The nanobody covers a patch of peptidase M15A built mostly from loops and short stretches of helix, where acidic side chains lie beside aromatic rings, prolines and exposed backbone.

Target sequence: MRTLFRVALGCVLSLGLLSPAEAVEKKKRHFFMKHDTTVAYTLQRVSVKANCFPDELKAILAHIAKQTGKKPVVTSGHRPRSGRSQHSHCFAADIRVPGVSEKKIVAAARSAPGIGGIGRYCNGIVHVDIGPKRTWNYC

Starting nanobody: QVQLQESGGGLVQAGGSLRLSCAASGSITSTTIGTWYRQAPGKQREWVATMFSDGRKNYASSVEGRFTLSRDNAKNTVYLQMNSLKPEDTAVYYCNLFRSTQRYWGQGTQVTVSS

Co-folded model of the target and the binder:
Amino acid sequence: MRTLFRVALGCVLSLGLLSPAEAVEKKKRHFFMKHDTTVAYTLQRVSVKANCFPDELKAILAHIAKQTGKKPVVTSGHRPRSGRSQHSHCFAADIRVPGVSEKKIVAAARSAPGIGGIGRYCNGIVHVDIGPKRTWNYC
Amino acid sequence: QVQLQESGGGLVQAGGSLRLSCAASGSITSTTIGTWYRQAPGKQREWVATMFSDGRKNYASSVEGRFTLSRDNAKNTVYLQMNSLKPEDTAVYYCNLFRSTQRYWGQGTQVTVSS
């Protein structure tokens, strides 16, 4: 969505020189619950539905990207007919992070502001959502 | 389609209190997320507080301990109780709801805190 793009890009004040990171010449500002409107994840396949991800879920994915150093790959997003699953509300993402263990993904998720459910499947995939706080392990 | 109406803004002296209301035209459900933002003149809009669908609440560090979220599902309304107000809290306050995979915004209500 173009609206999220415009909000995500604000970080650099006016004409100041960039600090050592040499990020783009302008800081992008994000001011929605530490929401980063820059997309900080990729989709495993074109069929993965993520267009309705709330900013709150995107912020969790961005936090995980920052903590692990790599963008998560979303393997499953919105699943409208998944009953009471948080995937049915577009509140959840199943993710991998290339080269990063599930334990490290879980640790990154636990430190994310607003994190709800965290689930392990011991196949490289971790579930994260913004629903009720809970954890599970289907290993 | 959900329409939001904010109310409760106004002028208040520092140390005072205001309660902002955000009334929705549709039901607030167990899958609704309610969020408050504010924007001071010449500044970017900043996040203030979020109430998640299960009632968990997160606050910006600048307001934690002074502001409290609540909601009344029977009235389809989210509230922001603002105590111990400071001049730096002066801003237009916007409510926002995420519901049924869509995000809805209010028009904003002005809060002015005089010293």

All structures and effects here are computed, by comparing predicted interfaces, and none is measured. Numbering runs sequentially along each chain, without an antibody scheme. Each variant mutates the template, meaning the best nanobody so far, and is judged against it.

In CDR3, Thr101 rests against target Cys52, while Gln102 has no steady partner. Is T101G/Q102K predicted to be beneficial, detrimental or neutral? Strongly detrimental. The variant cannot be placed reliably on the target. Glycine may remove a contact and loosen the loop, but the lysine could also be responsible.

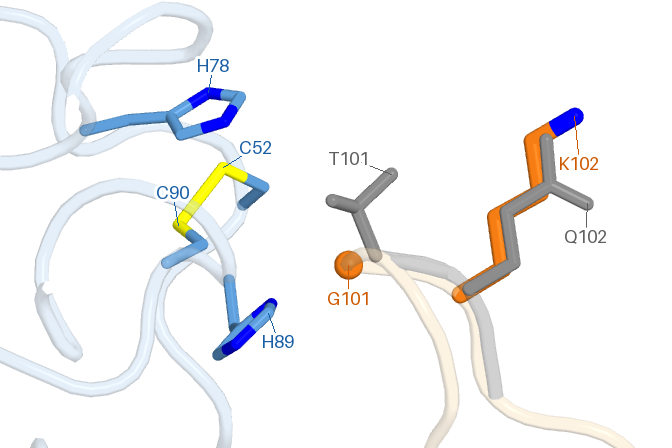
T101G/Q102K on the template's pose near target Cys52 and His89, with old side chains gray, new ones orange and target residues blue. The close-ups each come from a single predicted structure, whose polar contacts are dashed; the description keeps to bonds found in a majority of the models.

In CDR2, Thr50 grazes target Glu56, and Phe52 lies against target Glu56, Gly114 and Ile130. Does T50Y/F52Y improve, impair or maintain predicted binding? It likely impairs it severely. No dependable pose emerges, perhaps because two tyrosines crowd the site.

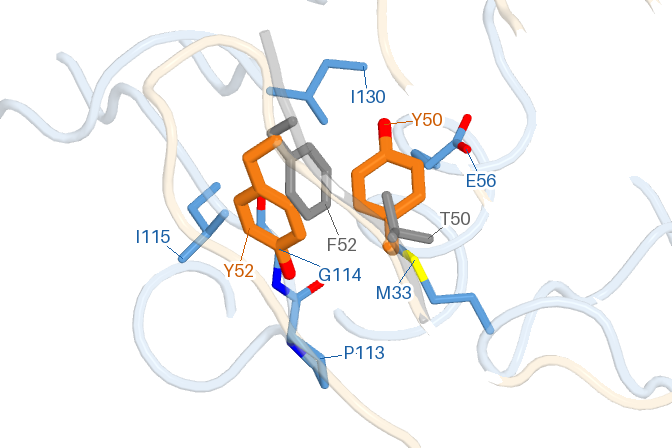
T50Y/F52Y on the template's pose near target Glu56, Gly114 and Ile130.

Beside Phe52, Ser53 brushes target Phe91, Ile130 and Gly131. If we make F52N/S53Q, do we lose predicted affinity? Yes, it falls sharply, and the placement becomes uncertain. A small polar asparagine probably cannot replace the ring's broad contact.

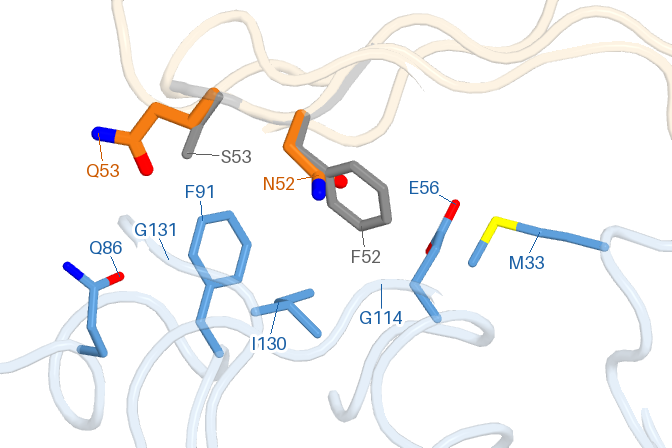
F52N/S53Q on the template's pose near target Glu56, Phe91 and Ile130.

Tyr59 in CDR2 makes no lasting contact, whereas Phe98 in CDR3 meets target Pro54 and Phe91. Can Y59E/F98L be regarded as beneficial for engaging the target? Yes, it is predicted to be, and the variant becomes the template. Leu98 keeps both partners and Glu59 has none. As the pose shifts, Ser100 reaches target His89 and Arg56 loses its hydrogen bond to the target's Ile130 backbone. Leucine may fit more easily, though neither mutation is tested alone.

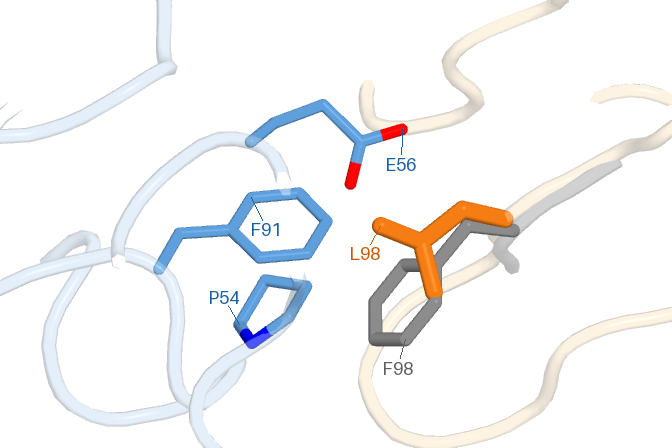
F98L near target Pro54 and Phe91, with the old binder laid onto the new pose.

Thr31 in CDR1 touches target His89, and Arg103 in CDR3 forms a salt bridge with target Glu56. Would T31N/R103W be expected to mature affinity? No, it erodes predicted affinity badly, leaving no trustworthy pose. Removing a positive charge opposite an acidic surface is a plausible cause.

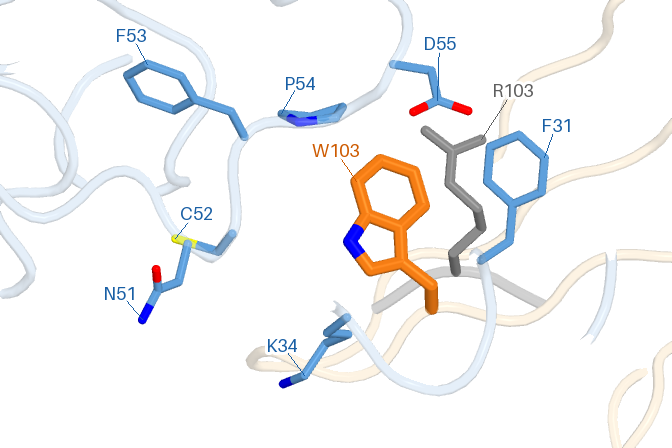
R103W near target Cys52, Pro54 and Asp55.

Thr31 still meets target His89, while Asn58 in CDR2 only skims target Pro113 and Gly114. Which label fits the prediction for T31I/N58V: beneficial, detrimental or neutral? Beneficial, and both mutations enter the template. Ile31 keeps the histidine contact, Val58 settles against target Pro113, and Ser100 gains a hydrogen bond to the target's His89 backbone. Nonpolar side chains plausibly suit these two rings.

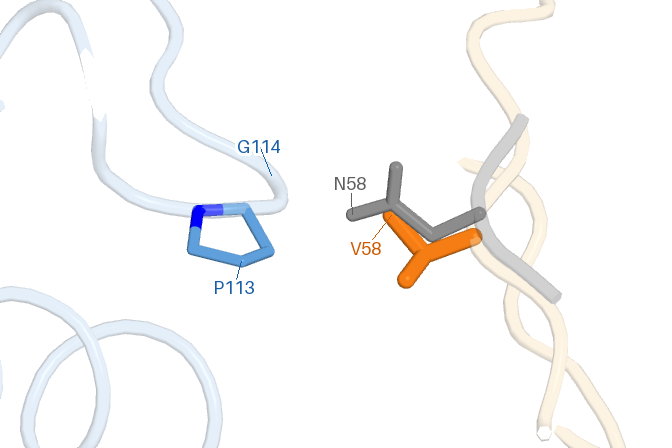
N58V beside target Pro113 and Gly114.

Ile31 now leans on target His89, and Thr101 on target Cys52. Should we expect I31N/T101G to improve, impair or maintain binding? It likely impairs it. In a shifted pose, Asn31 and the Gly101 backbone both hydrogen-bond to target His89, while Ser100 trades its packing and backbone bond there for a different hydrogen bond. The new polar contacts apparently do not repay the lost packing.

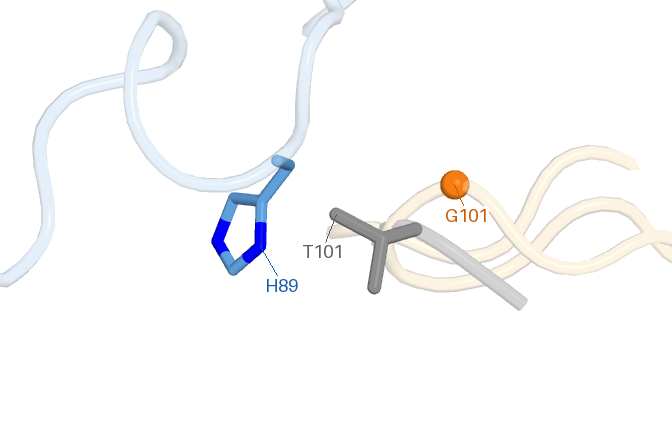
T101G near target His89, with the old binder laid onto the new pose.

Ile31 contacts target His89, and Leu98 spans target Pro54 and Phe91. If we make I31Q/L98S, is affinity expected to drop? No, predicted affinity is roughly kept, and the template stays. Gln31 retains its contact and hydrogen-bonds to target Gln86, while Ser98 holds only target Phe91. The pose moves, breaking the Arg103 salt bridge and Ser100's backbone bond. Gains may compensate: Tyr37 hydrogen-bonds to target Asp55, Ile33 reaches target Glu56, and Thr101 reaches target His78.

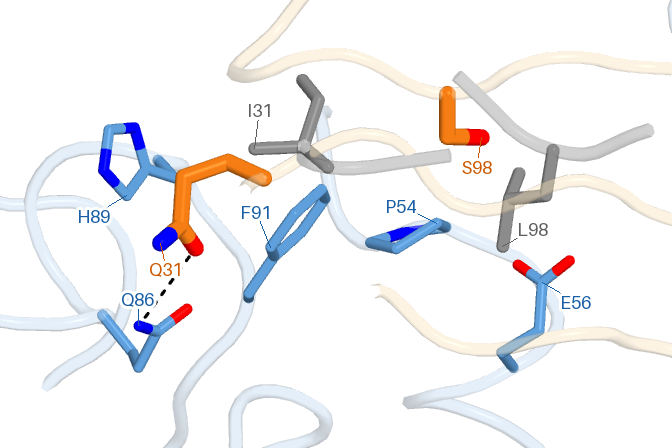
I31Q/L98S near target Pro54, Gln86, His89 and Phe91.

Ile33 in CDR1 sits against target Phe91 and Ile130. Asp54 in CDR2 touches target Pro132 and hydrogen-bonds to the target's Lys133 backbone. Does the model regard I33T/D54Y as beneficial? No, it is highly detrimental, with no convincing placement. Either weaker hydrophobic contact or a bulky ring replacing a short hydrogen-bond acceptor could explain this.

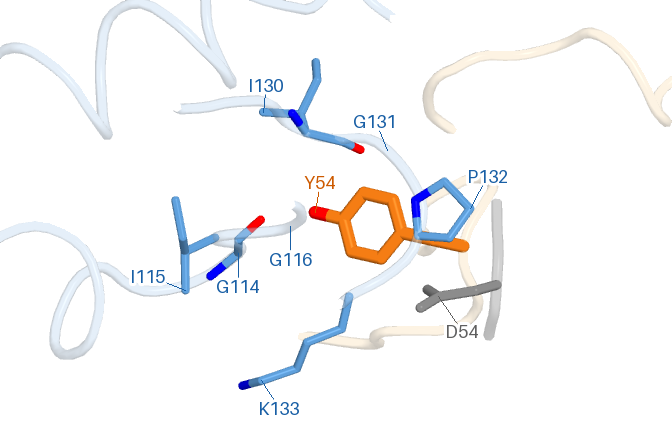
D54Y on the template's pose near target Pro132 and Lys133.

Phe52 covers target Glu56, Gly114 and Ile130. Its CDR2 neighbor Arg56 lies along target Lys133 and hydrogen-bonds to the backbone of target Gly114, Ile115 and Gly131. Would F52W/R56K count as affinity-maturing in the model? No, predicted affinity erodes steeply. Trp52 keeps two partners and bonds to the target's Ile130 backbone, but Lys56 merely touches target Gly114 and Lys133. The shifted pose also costs Asp54 its proline contact and Ser100 its backbone bond. Lysine probably cannot reproduce the spread of hydrogen bonds from arginine's guanidinium group.

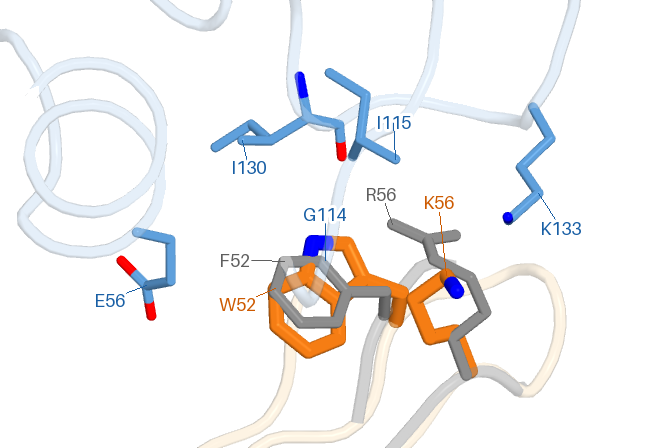
F52W/R56K near target Gly114, Ile115 and Ile130, with the old binder laid onto the new pose.

Ile31 and Ser100 both touch target His89, the serine also bonding to its backbone. Is I31M/S100K computed to be beneficial, detrimental or neutral? Detrimental. After a shift in pose, Met31 only grazes target Gln86, Phe91 and Pro132, and Lys100 touches the histidine without a hydrogen bond. A loosened hold on that residue is the likely cost.

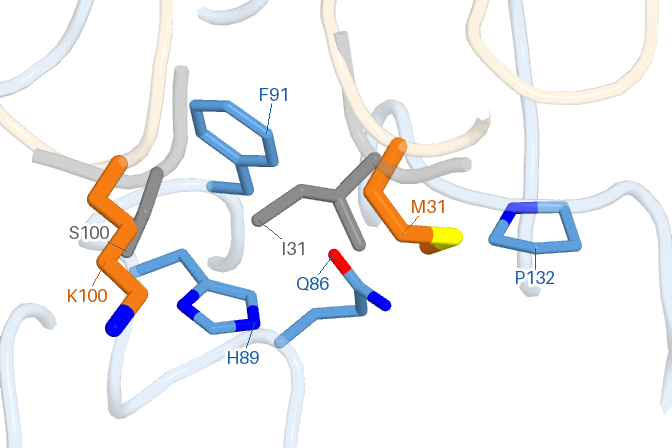
I31M/S100K near target His89 and Phe91, with the old binder laid onto the new pose.

Val58 rests on target Pro113, and Arg103 pairs with target Glu56. Does V58A/R103N improve, impair or maintain modelled binding? It likely impairs it greatly. The model finds no reliable arrangement, possibly because alanine offers less surface and asparagine lacks arginine's reach and charge.

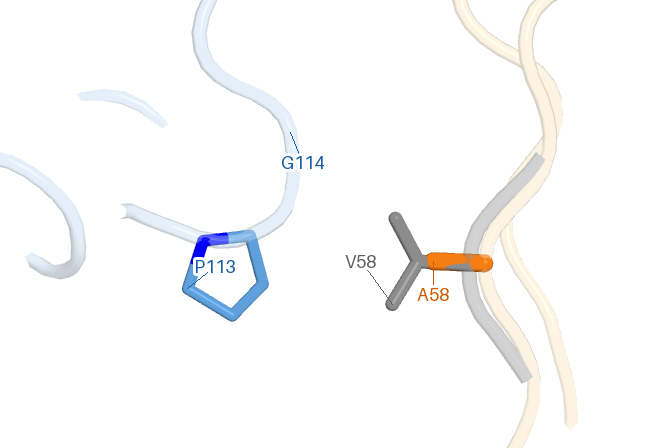
V58A on the template's pose beside target Pro113 and Gly114.

Phe52 meets target Glu56, Gly114 and Ile130, while Ser53 skims target Gly131 and Pro132. If we make F52Y/S53Y, do we lose predicted affinity? Yes, it falls. Tyr53 hydrogen-bonds to target Gln86 and contacts target Phe91, Gly131 and Pro132, but Tyr52 loses target Glu56. Given the earlier substitutions, position 52 may simply suit phenylalanine best.

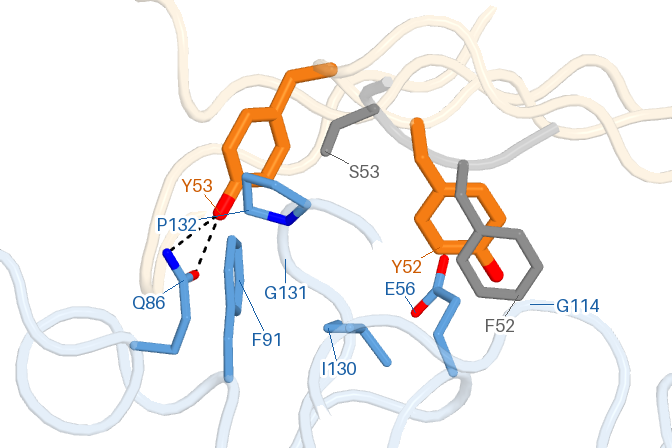
F52Y/S53Y near target Glu56, Gln86, Phe91 and Ile130.

Leu98 contacts target Pro54 and Phe91, near the bridge from Arg103 to target Glu56. Can L98F/R103Y be expected to benefit engagement? No, it is predicted to be very detrimental. Phe98 keeps both partners, and Tyr103 touches target Pro54 and hydrogen-bonds to target Glu56 and the Asp55 backbone. The pose shifts, adding contacts for Thr50 and Arg56 but pulling Ile31 and Ser100 off target His89. That separation and the missing charge probably outweigh the gains.

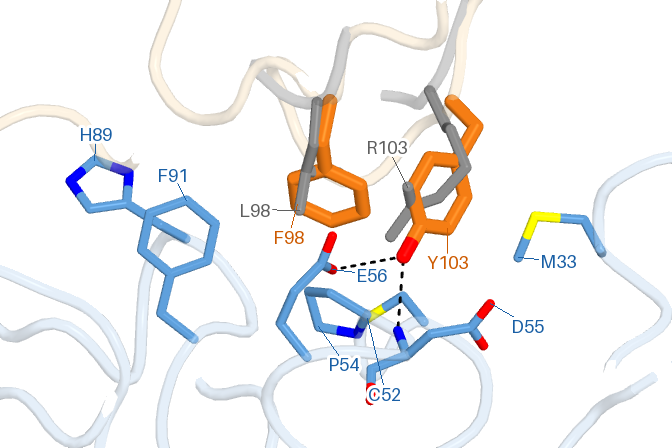
L98F/R103Y near target Pro54, Asp55, Glu56 and Phe91, with the old binder laid onto the new pose.

Ser53 lightly touches target Gly131 and Pro132, and Arg103 holds target Glu56. Would S53E/R103L mature predicted affinity? No, it erodes it heavily. Neither new residue finds a steady partner, and Ser100 loses its backbone bond as the pose moves. The absent salt bridge is again a likely contributor.

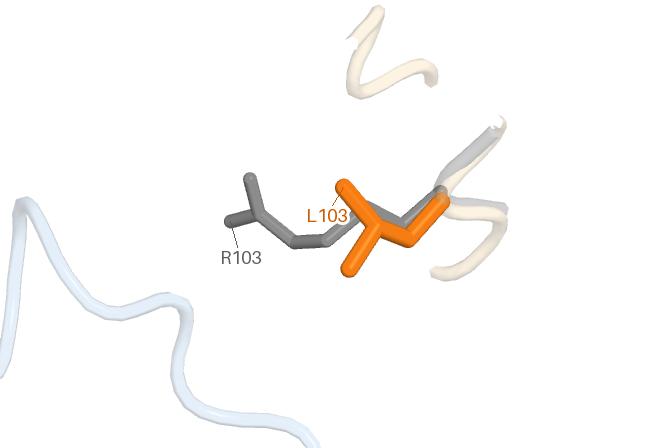
R103L with the old binder laid onto the new pose and no target residue close enough to draw.

Ile31 lies against target His89, and Val58 against target Pro113. Is the prediction for I31T/V58L beneficial, detrimental or neutral? Neutral, so the template stays. Both contacts survive a shift in pose, and Leu58 also reaches target Gly114. Since threonine is tolerated here, the earlier gain may owe more to position 58, though this is not isolated.

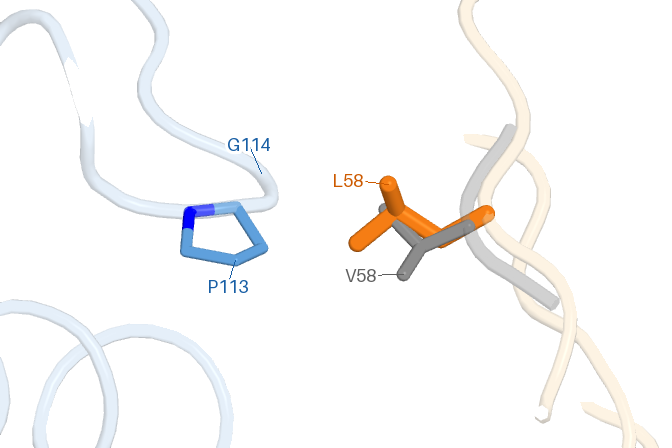
V58L beside target Pro113 and Gly114.

The best design overall carries T31I/N58V/Y59E/F98L. It is predicted to bind far better than the starting nanobody, with moderate confidence in its interface.

Final nanobody: QVQLQESGGGLVQAGGSLRLSCAASGSITSITIGTWYRQAPGKQREWVATMFSDGRKVEASSVEGRFTLSRDNAKNTVYLQMNSLKPEDTAVYYCNLLRSTQRYWGQGTQVTVSS

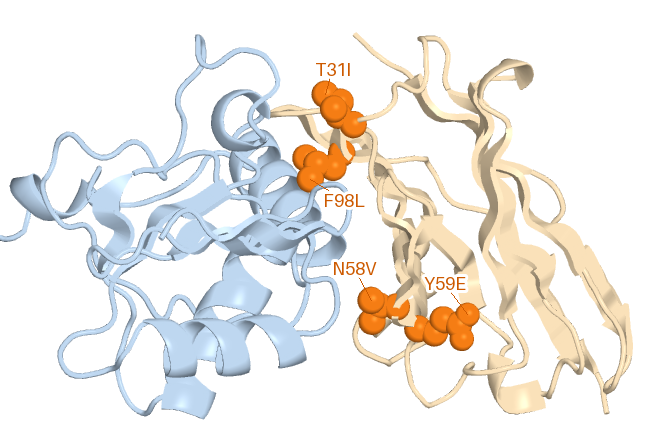
The final complex, with the target pale blue, the binder pale orange and side chains that differ from the start as orange spheres.

The predictions favor a binder with Phe52 against target Gly114 and Ile130, Arg56 bonding to the surrounding target backbone, and Arg103 facing target Glu56. Every variant replacing one of these scores worse, although each carries a second mutation, and one rearranged pose manages without the salt bridge.

Around this core, they favor Ile33 and Leu98 against target Phe91, valine or leucine at 58 against target Pro113, and short side chains at 54 and 100 that bond to target backbone. Thr101 is best kept against target Cys52. Position 31 is more permissive, with isoleucine, threonine and glutamine all reaching target His89 in comparable designs. The predictions disfavor enlarging or shrinking the ring at 52, removing the charge at 103, and adding hydrogen bonds at the expense of packing around target His89.